# Editing an antibody Fv against a DUF4116 domain-containing protein

A glutamate projects from a helix of the DUF4116 domain-containing protein of *Providencia alcalifaciens*, and the CDR-H2 loop of the starting antibody Fv surrounds it with hydrogen bonds. All structures and binding effects described here are computed, and none has been tested experimentally.

Target: LLAVQSRGSSFRYASDACRDDFDLVLAAIENSPLFSVLKFASERVKNNKELVLEAVQNHGLSIEFASDALKNDLDVVTAAVESNKKALMFVSDEMKKLLSK

Starting design: VH: EVQLLESGGGVVQPGGSLRLSCAASGFTFSIYKMNWVRQAPGRGLEWVSAISALGSRTYYADSVKGRFTISRDNSKNTLYLQMNSLRAEDTAVYYCAKIDKNIDPDSTIPNRAYWGQGTLVTVSS VL: DIVMTQSPLSLPVTPGEPASISCRSSQSLLASNGVNALDWYLQKPGQSPQLLIYLASNRASGVPDRFSGSGSGTDFTLKISRVEAEDVGVYYCMQLFQVSLTFGQGTRLEIK

Backbone model:
């Protein structure tokens, strides 16, 4: 059962069905705080705001793997950059202006 | 500066109810998971509950499941704990806490943990 | 839930002497990136808990360098190189590997 025993790094080998299972991906993030889980999740999961907020709070560079829409969400970008300033390399110039205000 | 201010504690009889509030300021409340932690008089710290940033996921210690409900109102920067069916063993100071679970050793988060001053709940007849 | 066990539970110390507190977890707290999800808190008399050490070995802002943390996996240690009067209080280890945070029982440090 991935929810109980999962390490985030082992998620890269999960089936396509597991990668699109919202509850499973969330459990992996919550019980193995690791940014790489989002990299291997489905595009639908990468567009879930609360899941992405959890991922970037564990590791700000997780924003690289968020959907384009969430990379332009001020809350997600703020959380990522507050977590790790290097996350700015994945933030658009437009969003950088909003952060500086 | 970050502030967490708990309120709503008091004296209540067994089986009664109380609602705790925590007013947050000085940080972007809506993007952080929040926790309730309690401490019985003369005893250690016990985690009670957590809620995700947007409120869609809630988590409870076994000792309070079914009796307590955590919630938040991000438009008011406020965290809540509804406590029903209170028992003598629920007597404690209840703390509102922001506890960062970031595992990035290069993290730039300046304030990884903040705790309020607590609010006392006493359950006695 | 991950059970956290501290020893000793009571620690009387002569000022100027070192102190050491042990914390053991019922399962590994080692994340896949090599970081241990273990924080140390101090609760001074009449105060809320305050963060001392995060991720096993990193001092929080404003914490004197006489405090250090070490360990990995299931065994962790907090050391105070020279105890001062202001260090009195109860020390807690806390795992943050899971959402359901758990604390050790606490170690009460007192000046003898």

Numbering is sequential along each chain. Binder residues are marked heavy or light, and unmarked residues, such as that glutamate, Glu50, belong to the target.

## Heavy Asn102 to Gln and light Val99 to Ile

Heavy Asn102 in CDR-H3 hydrogen-bonds to Ser83 and the Gln57 backbone, while light Val99 in CDR-L3 rests against Glu30. If the binder takes on both edits, its engagement is expected to be impaired. The glutamine keeps Ser83 but loses Gln57, and the isoleucine still meets Glu30. The longer amide may fit poorly, although neither edit is tested alone.

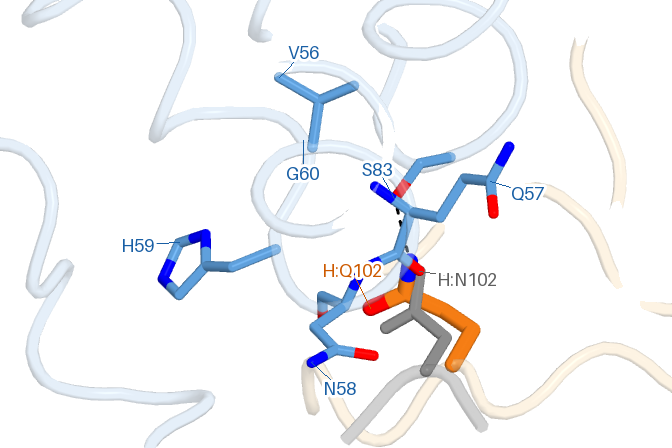
Heavy Asn102 to Gln, with the old side chain gray, the new one orange, and target residues including Gln57 and Ser83 blue. These views use one predicted model apiece and draw its polar contacts as dashes; only those that persist from model to model count as bonds in the text.

## Heavy Ile109 to Tyr

Heavy Ile109 in CDR-H3 lies against Ser83. The predicted effect of tyrosine is roughly neutral for binding. The ring finds no lasting target contact, which suggests that the original packing contributes little.

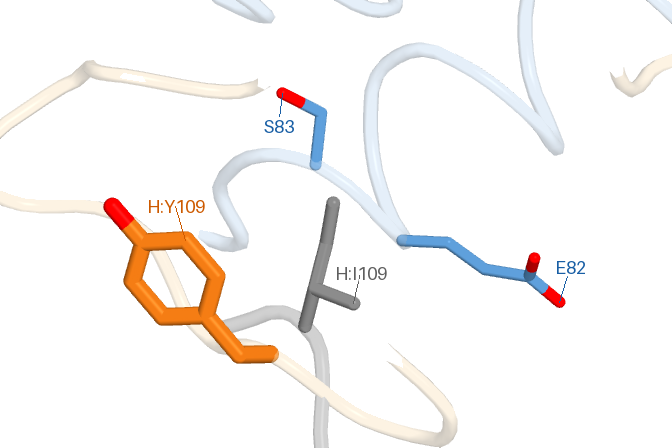
Heavy Ile109 to Tyr beside Glu82 and Ser83.

## Light Ala37 to Val

Light Ala37 in CDR-L1 has no persistent contact with the target. The valine form is predicted to grip more tightly and becomes the running best. Valine makes no stable contact either. Elsewhere, heavy Asn102 gains a bond to the Ser83 backbone, and heavy Thr108 loses its bonds to Ser83 and Lys85. These shifts do not readily explain the gain.

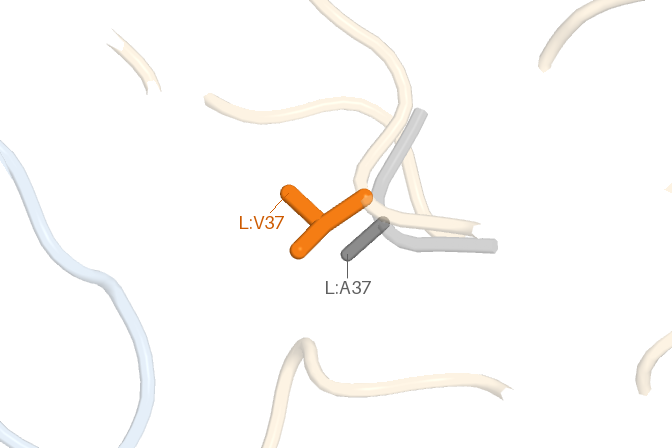
Light Ala37 to Val, with no target residue near enough to draw.

## Heavy Lys33 to Arg, Ser107 to Arg and Thr108 to Pro

Heavy Lys33 in CDR-H1 forms a salt bridge with Glu54. In CDR-H3, heavy Ser107 bonds to the Ser83 backbone and heavy Thr108 grazes Lys85. With these edits, the binder's modelled hold is looser. The salt bridge survives, but heavy Arg107 settles against Asn84 near the positive Lys85, and the proline makes no lasting contact. Repulsion or a stiffened loop could be responsible.

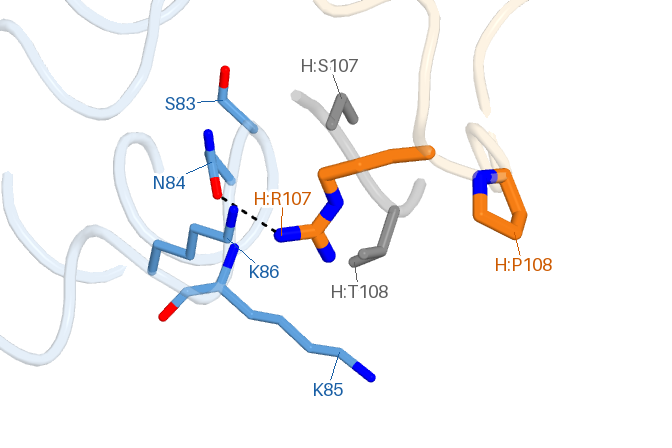
Heavy Ser107 to Arg and Thr108 to Pro near Asn84 and Lys85, with the old binder laid onto the new pose.

## Heavy Ser30 to Asn and Ser56 to Glu

Heavy Ser30 in CDR-H1 lacks a steady partner, while heavy Ser56 in CDR-H2 hydrogen-bonds to Glu50. Once both edits are introduced, the binder is predicted to become tighter, and both are carried forward. The asparagine bonds to Asp75. The glutamate lies against Glu50 and bonds to it through its backbone, despite their like charges. Heavy Ile103 also gains contact with Phe35. The new contacts may outweigh the repulsion, but the credit cannot be divided.

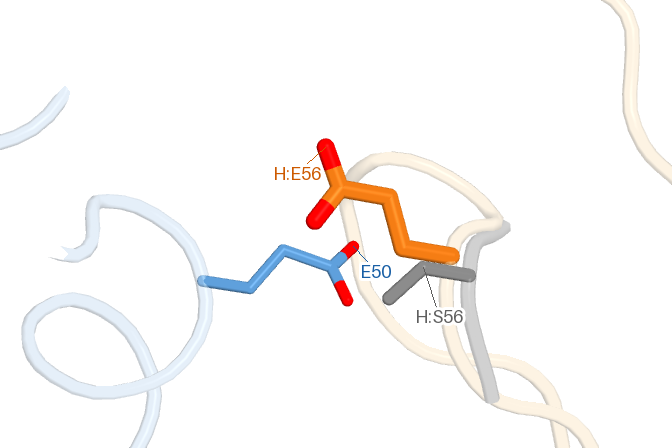
Heavy Ser56 to Glu beside Glu50.

## Heavy Ser107 to Thr

Heavy Ser107 still bonds to the Ser83 backbone. Bearing threonine, the binder is expected to bind with about the same strength, and serine stays. Packing against Asn84 replaces the hydrogen bond, apparently an even trade.

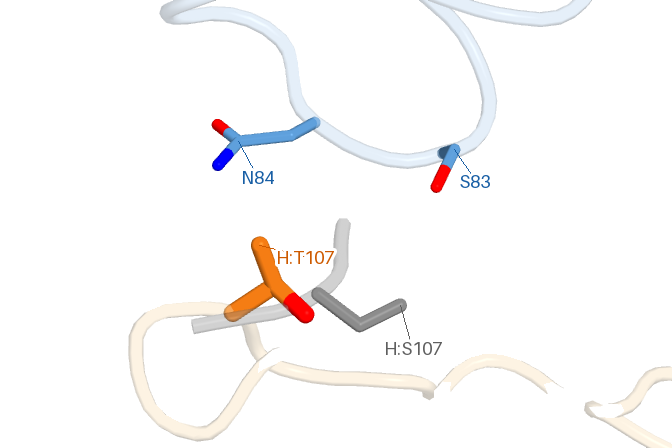
Heavy Ser107 to Thr beside Ser83 and Asn84.

## Heavy Lys101 to Arg, light Leu30 to Val and light Leu96 to Asn

Heavy Lys101 in CDR-H3 bonds to the Glu30 backbone and touches Pro33. Neither light leucine, in CDR-L1 or CDR-L3, has a stable target contact. If the binder takes on all three edits, its predicted engagement is enhanced, making this candidate the running best.

The arginine bonds to the Ile29 and Ser32 backbones, lies along Ser32 and Pro33, and reaches Asn58 through its own backbone. It also takes over the Glu54 salt bridge from heavy Lys33. Light Asn96 only brushes Pro33, and light Val30 stays out of contact. Meanwhile, heavy Arg57 switches its salt bridge from Asp23 to Glu30, and heavy Asp106 pairs with Lys86. Arginine's broad guanidinium group plausibly suits this cluster of oxygen atoms, though the light edits may contribute.

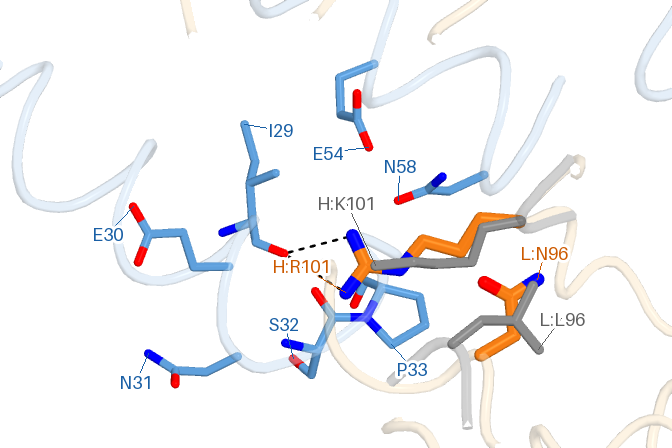
Heavy Lys101 to Arg and light Leu96 to Asn near Ile29, Ser32, Pro33, Glu54 and Asn58.

## Heavy Ile31 to Met

Heavy Ile31 in CDR-H1 nestles among Leu53, Asp75, Thr78 and Ala79, its backbone bonded to Gln57. The computed effect of methionine is unfavorable for binding. It keeps these contacts except Leu53, while the Glu30 and Lys86 salt bridges disappear elsewhere. A branched side chain probably fills this patch better than a flexible, linear one.

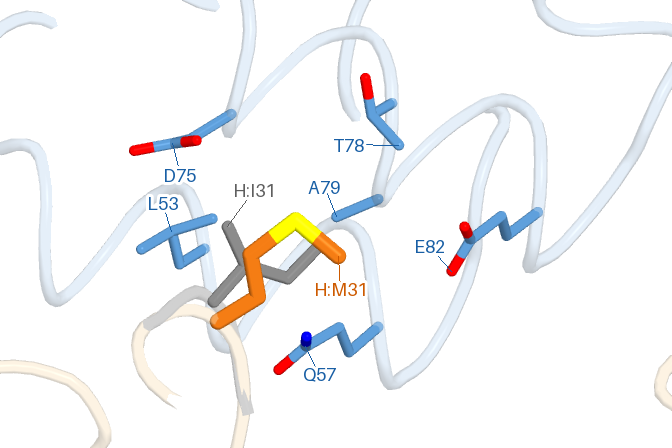
Heavy Ile31 to Met among Leu53, Asp75, Thr78 and Ala79.

## Light Val99 to Thr

Light Val99 now touches Ile29 and Glu30 and shares a backbone hydrogen bond with the latter. The threonine form is predicted to grip about as tightly and is not adopted. It keeps the Glu30 contacts and exchanges packing against Ile29 for a bond to that residue's backbone. Its similarity to valine in shape may explain the tolerance.

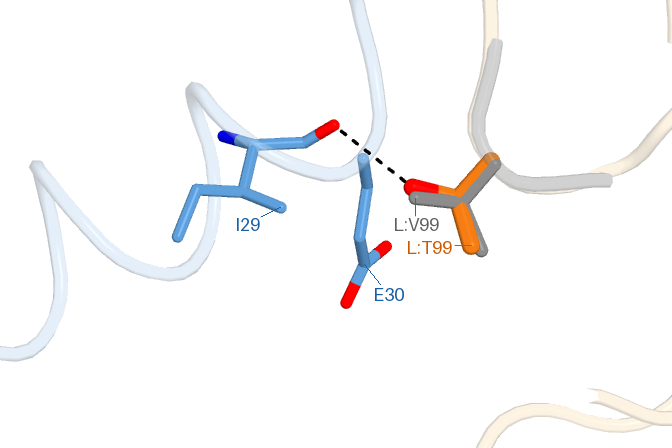
Light Val99 to Thr beside Ile29 and Glu30.

## Heavy Ile103 to Asn

Heavy Ile103 in CDR-H3 sits against Pro33 and Phe35, with a backbone bond to Asn58. Once asparagine is introduced, the binder is expected to become weaker. The amide still touches Pro33 and bonds to its backbone, but loses Phe35. A polar bond appears to be poor compensation for hydrophobic contact here.

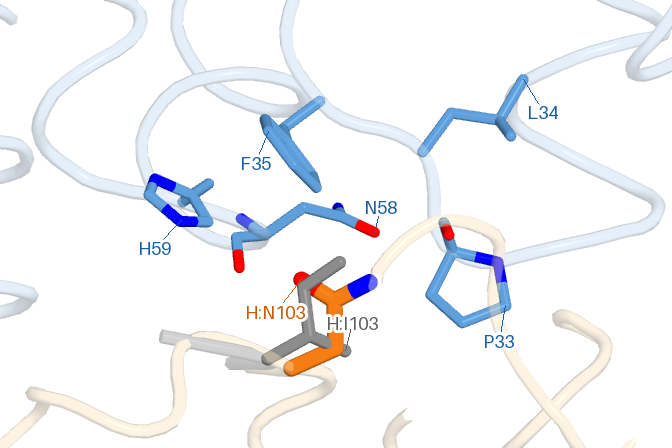
Heavy Ile103 to Asn near Pro33, Phe35 and Asn58.

## Heavy Ser52 to Tyr and Glu56 to Asn

Both original CDR-H2 residues touch Glu50 and hydrogen-bond to it. Bearing these edits, the binder is predicted to bind less strongly. The tyrosine lies against Ile29, Glu50 and Glu54 without serine's hydrogen bond, and heavy Arg101 loses its Glu54 bridge and Asn58 bond. The asparagine keeps its backbone bond and removes a like-charge pair. Crowding by the ring is a plausible cause, though it is not isolated.

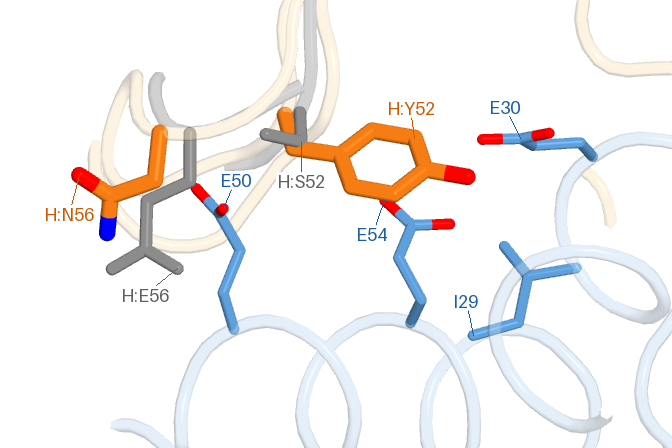
Heavy Ser52 to Tyr and Glu56 to Asn near Ile29, Glu50 and Glu54.

## Heavy Tyr32 to Asn

Heavy Tyr32 in CDR-H1 leans on Gln57 and hydrogen-bonds to Glu82. With asparagine, the modelled hold is neither clearly tighter nor looser, so tyrosine remains. The shorter side chain only skims Gln57 and loses Glu82, implying that those contacts are dispensable.

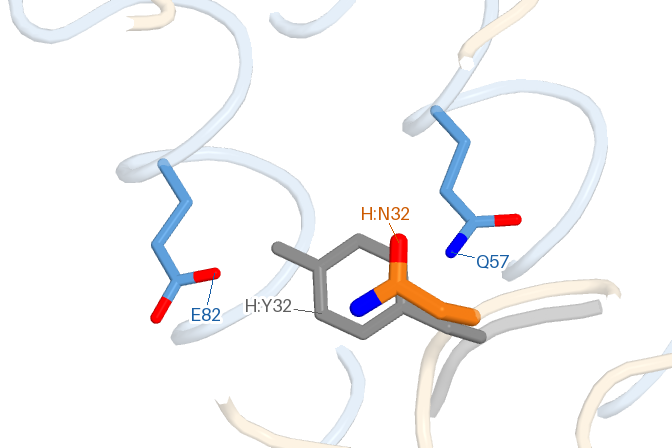
Heavy Tyr32 to Asn beside Gln57 and Glu82.

## Heavy Tyr32 to Asp and Arg57 to Glu

Heavy Tyr32 meets Gln57 and Glu82, while heavy Arg57 in CDR-H2 touches Leu26 and pairs with Glu30. If the binder takes on both acids, its predicted engagement is severely impaired. No reliable pose emerges, so new contacts cannot be assigned. Repulsion from Glu82 and Glu30, together with the loss of a salt bridge, is a reasonable inference.

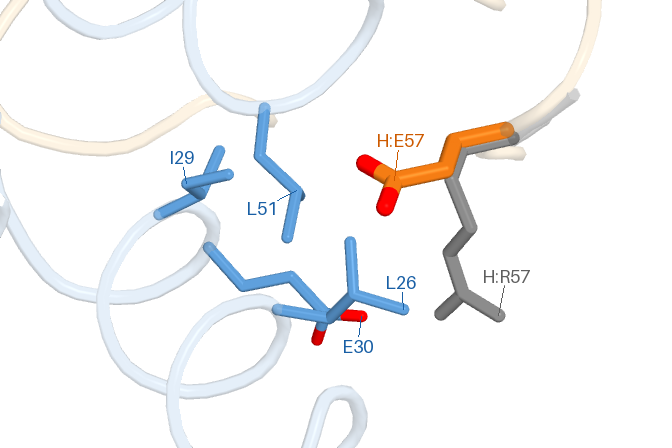
Heavy Arg57 to Glu near Leu26 and Glu30, with the variant laid onto the earlier design's pose.

## Heavy Ile31 to Tyr, Arg57 to Trp and Ile103 to Phe

Heavy Ile31 occupies the Leu53 patch, heavy Arg57 meets Leu26 and Glu30, and heavy Ile103 covers Pro33 and Phe35. The computed effect of the three aromatics is strongly unfavorable for binding. This candidate cannot be placed on the target with confidence. The rings may be too bulky, and a positive charge is lost, but no single edit can be blamed.

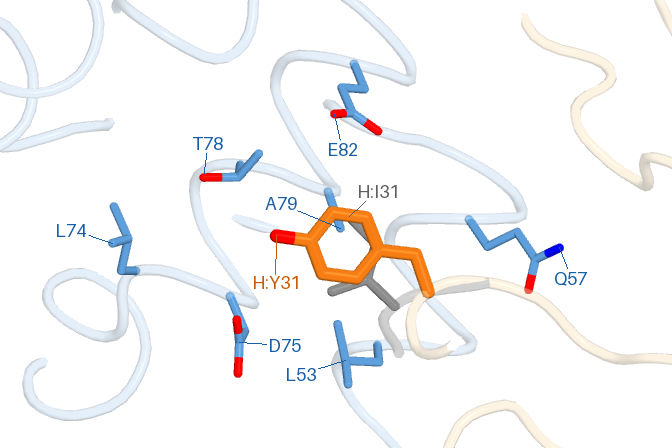
Heavy Ile31 to Tyr among Leu53, Asp75, Thr78 and Ala79.

## Heavy Gly55 to Asp

Heavy Gly55 in CDR-H2 makes only glancing contact with Glu50. The aspartate form is predicted to grip less tightly. The acid finds no steady partner, and heavy Leu54 and heavy Glu56 lose their backbone bonds to Glu50. The loop may need glycine's flexibility, or the added charge may push it away.

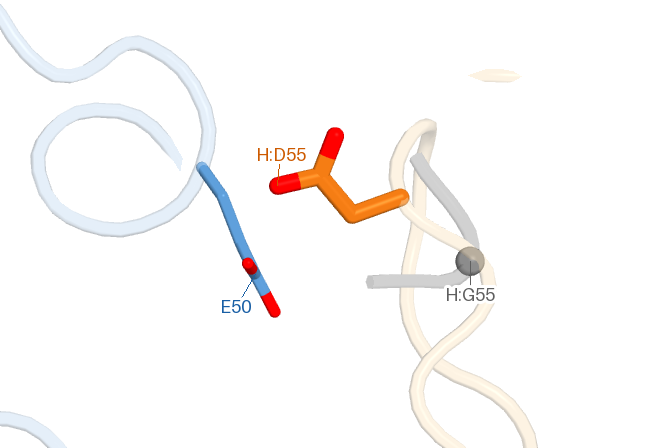
Heavy Gly55 to Asp beside Glu50.

## The resulting design

The best design overall carries heavy Ser30 to Asn, Ser56 to Glu and Lys101 to Arg, with light Leu30 to Val, Ala37 to Val and Leu96 to Asn. It is predicted to bind far better than the starting design, through a confidently modelled interface.

Final design: VH: EVQLLESGGGVVQPGGSLRLSCAASGFTFNIYKMNWVRQAPGRGLEWVSAISALGERTYYADSVKGRFTISRDNSKNTLYLQMNSLRAEDTAVYYCAKIDRNIDPDSTIPNRAYWGQGTLVTVSS VL: DIVMTQSPLSLPVTPGEPASISCRSSQSLVASNGVNVLDWYLQKPGQSPQLLIYLASNRASGVPDRFSGSGSGTDFTLKISRVEAEDVGVYYCMQNFQVSLTFGQGTRLEIK

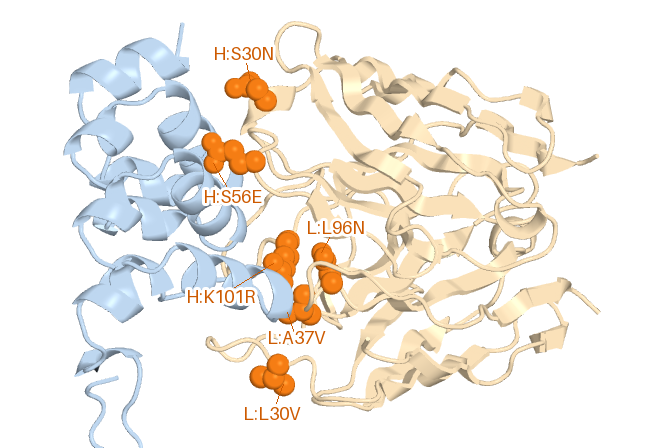
The final complex, with the target pale blue, the binder pale orange, and side chains that differ from the start as orange spheres.

## What the target wants from a binder

The predictions favor an interface carried mainly by the heavy chain. Branched hydrophobic side chains suit heavy 31, against Leu53 and Ala79, and heavy 103, against Pro33 and Phe35. The favored design has arginines at heavy 57 and 101 facing Glu30 and Glu54, and asparagines at heavy 30 and 102 reaching Asp75 and Ser83, although this support comes from combined edits. Small residues at heavy 52 and 55 appear to preserve the bonds around Glu50, and valine at light 37 helps without a direct contact.

Heavy 32, 107 and 109 and light 99 each tolerate at least one alternative. The predictions discourage a polar amide at heavy 103, methionine at heavy 31, aspartate at heavy 55, acids at heavy 32 and 57 together, and several bulky aromatics at the main packing sites.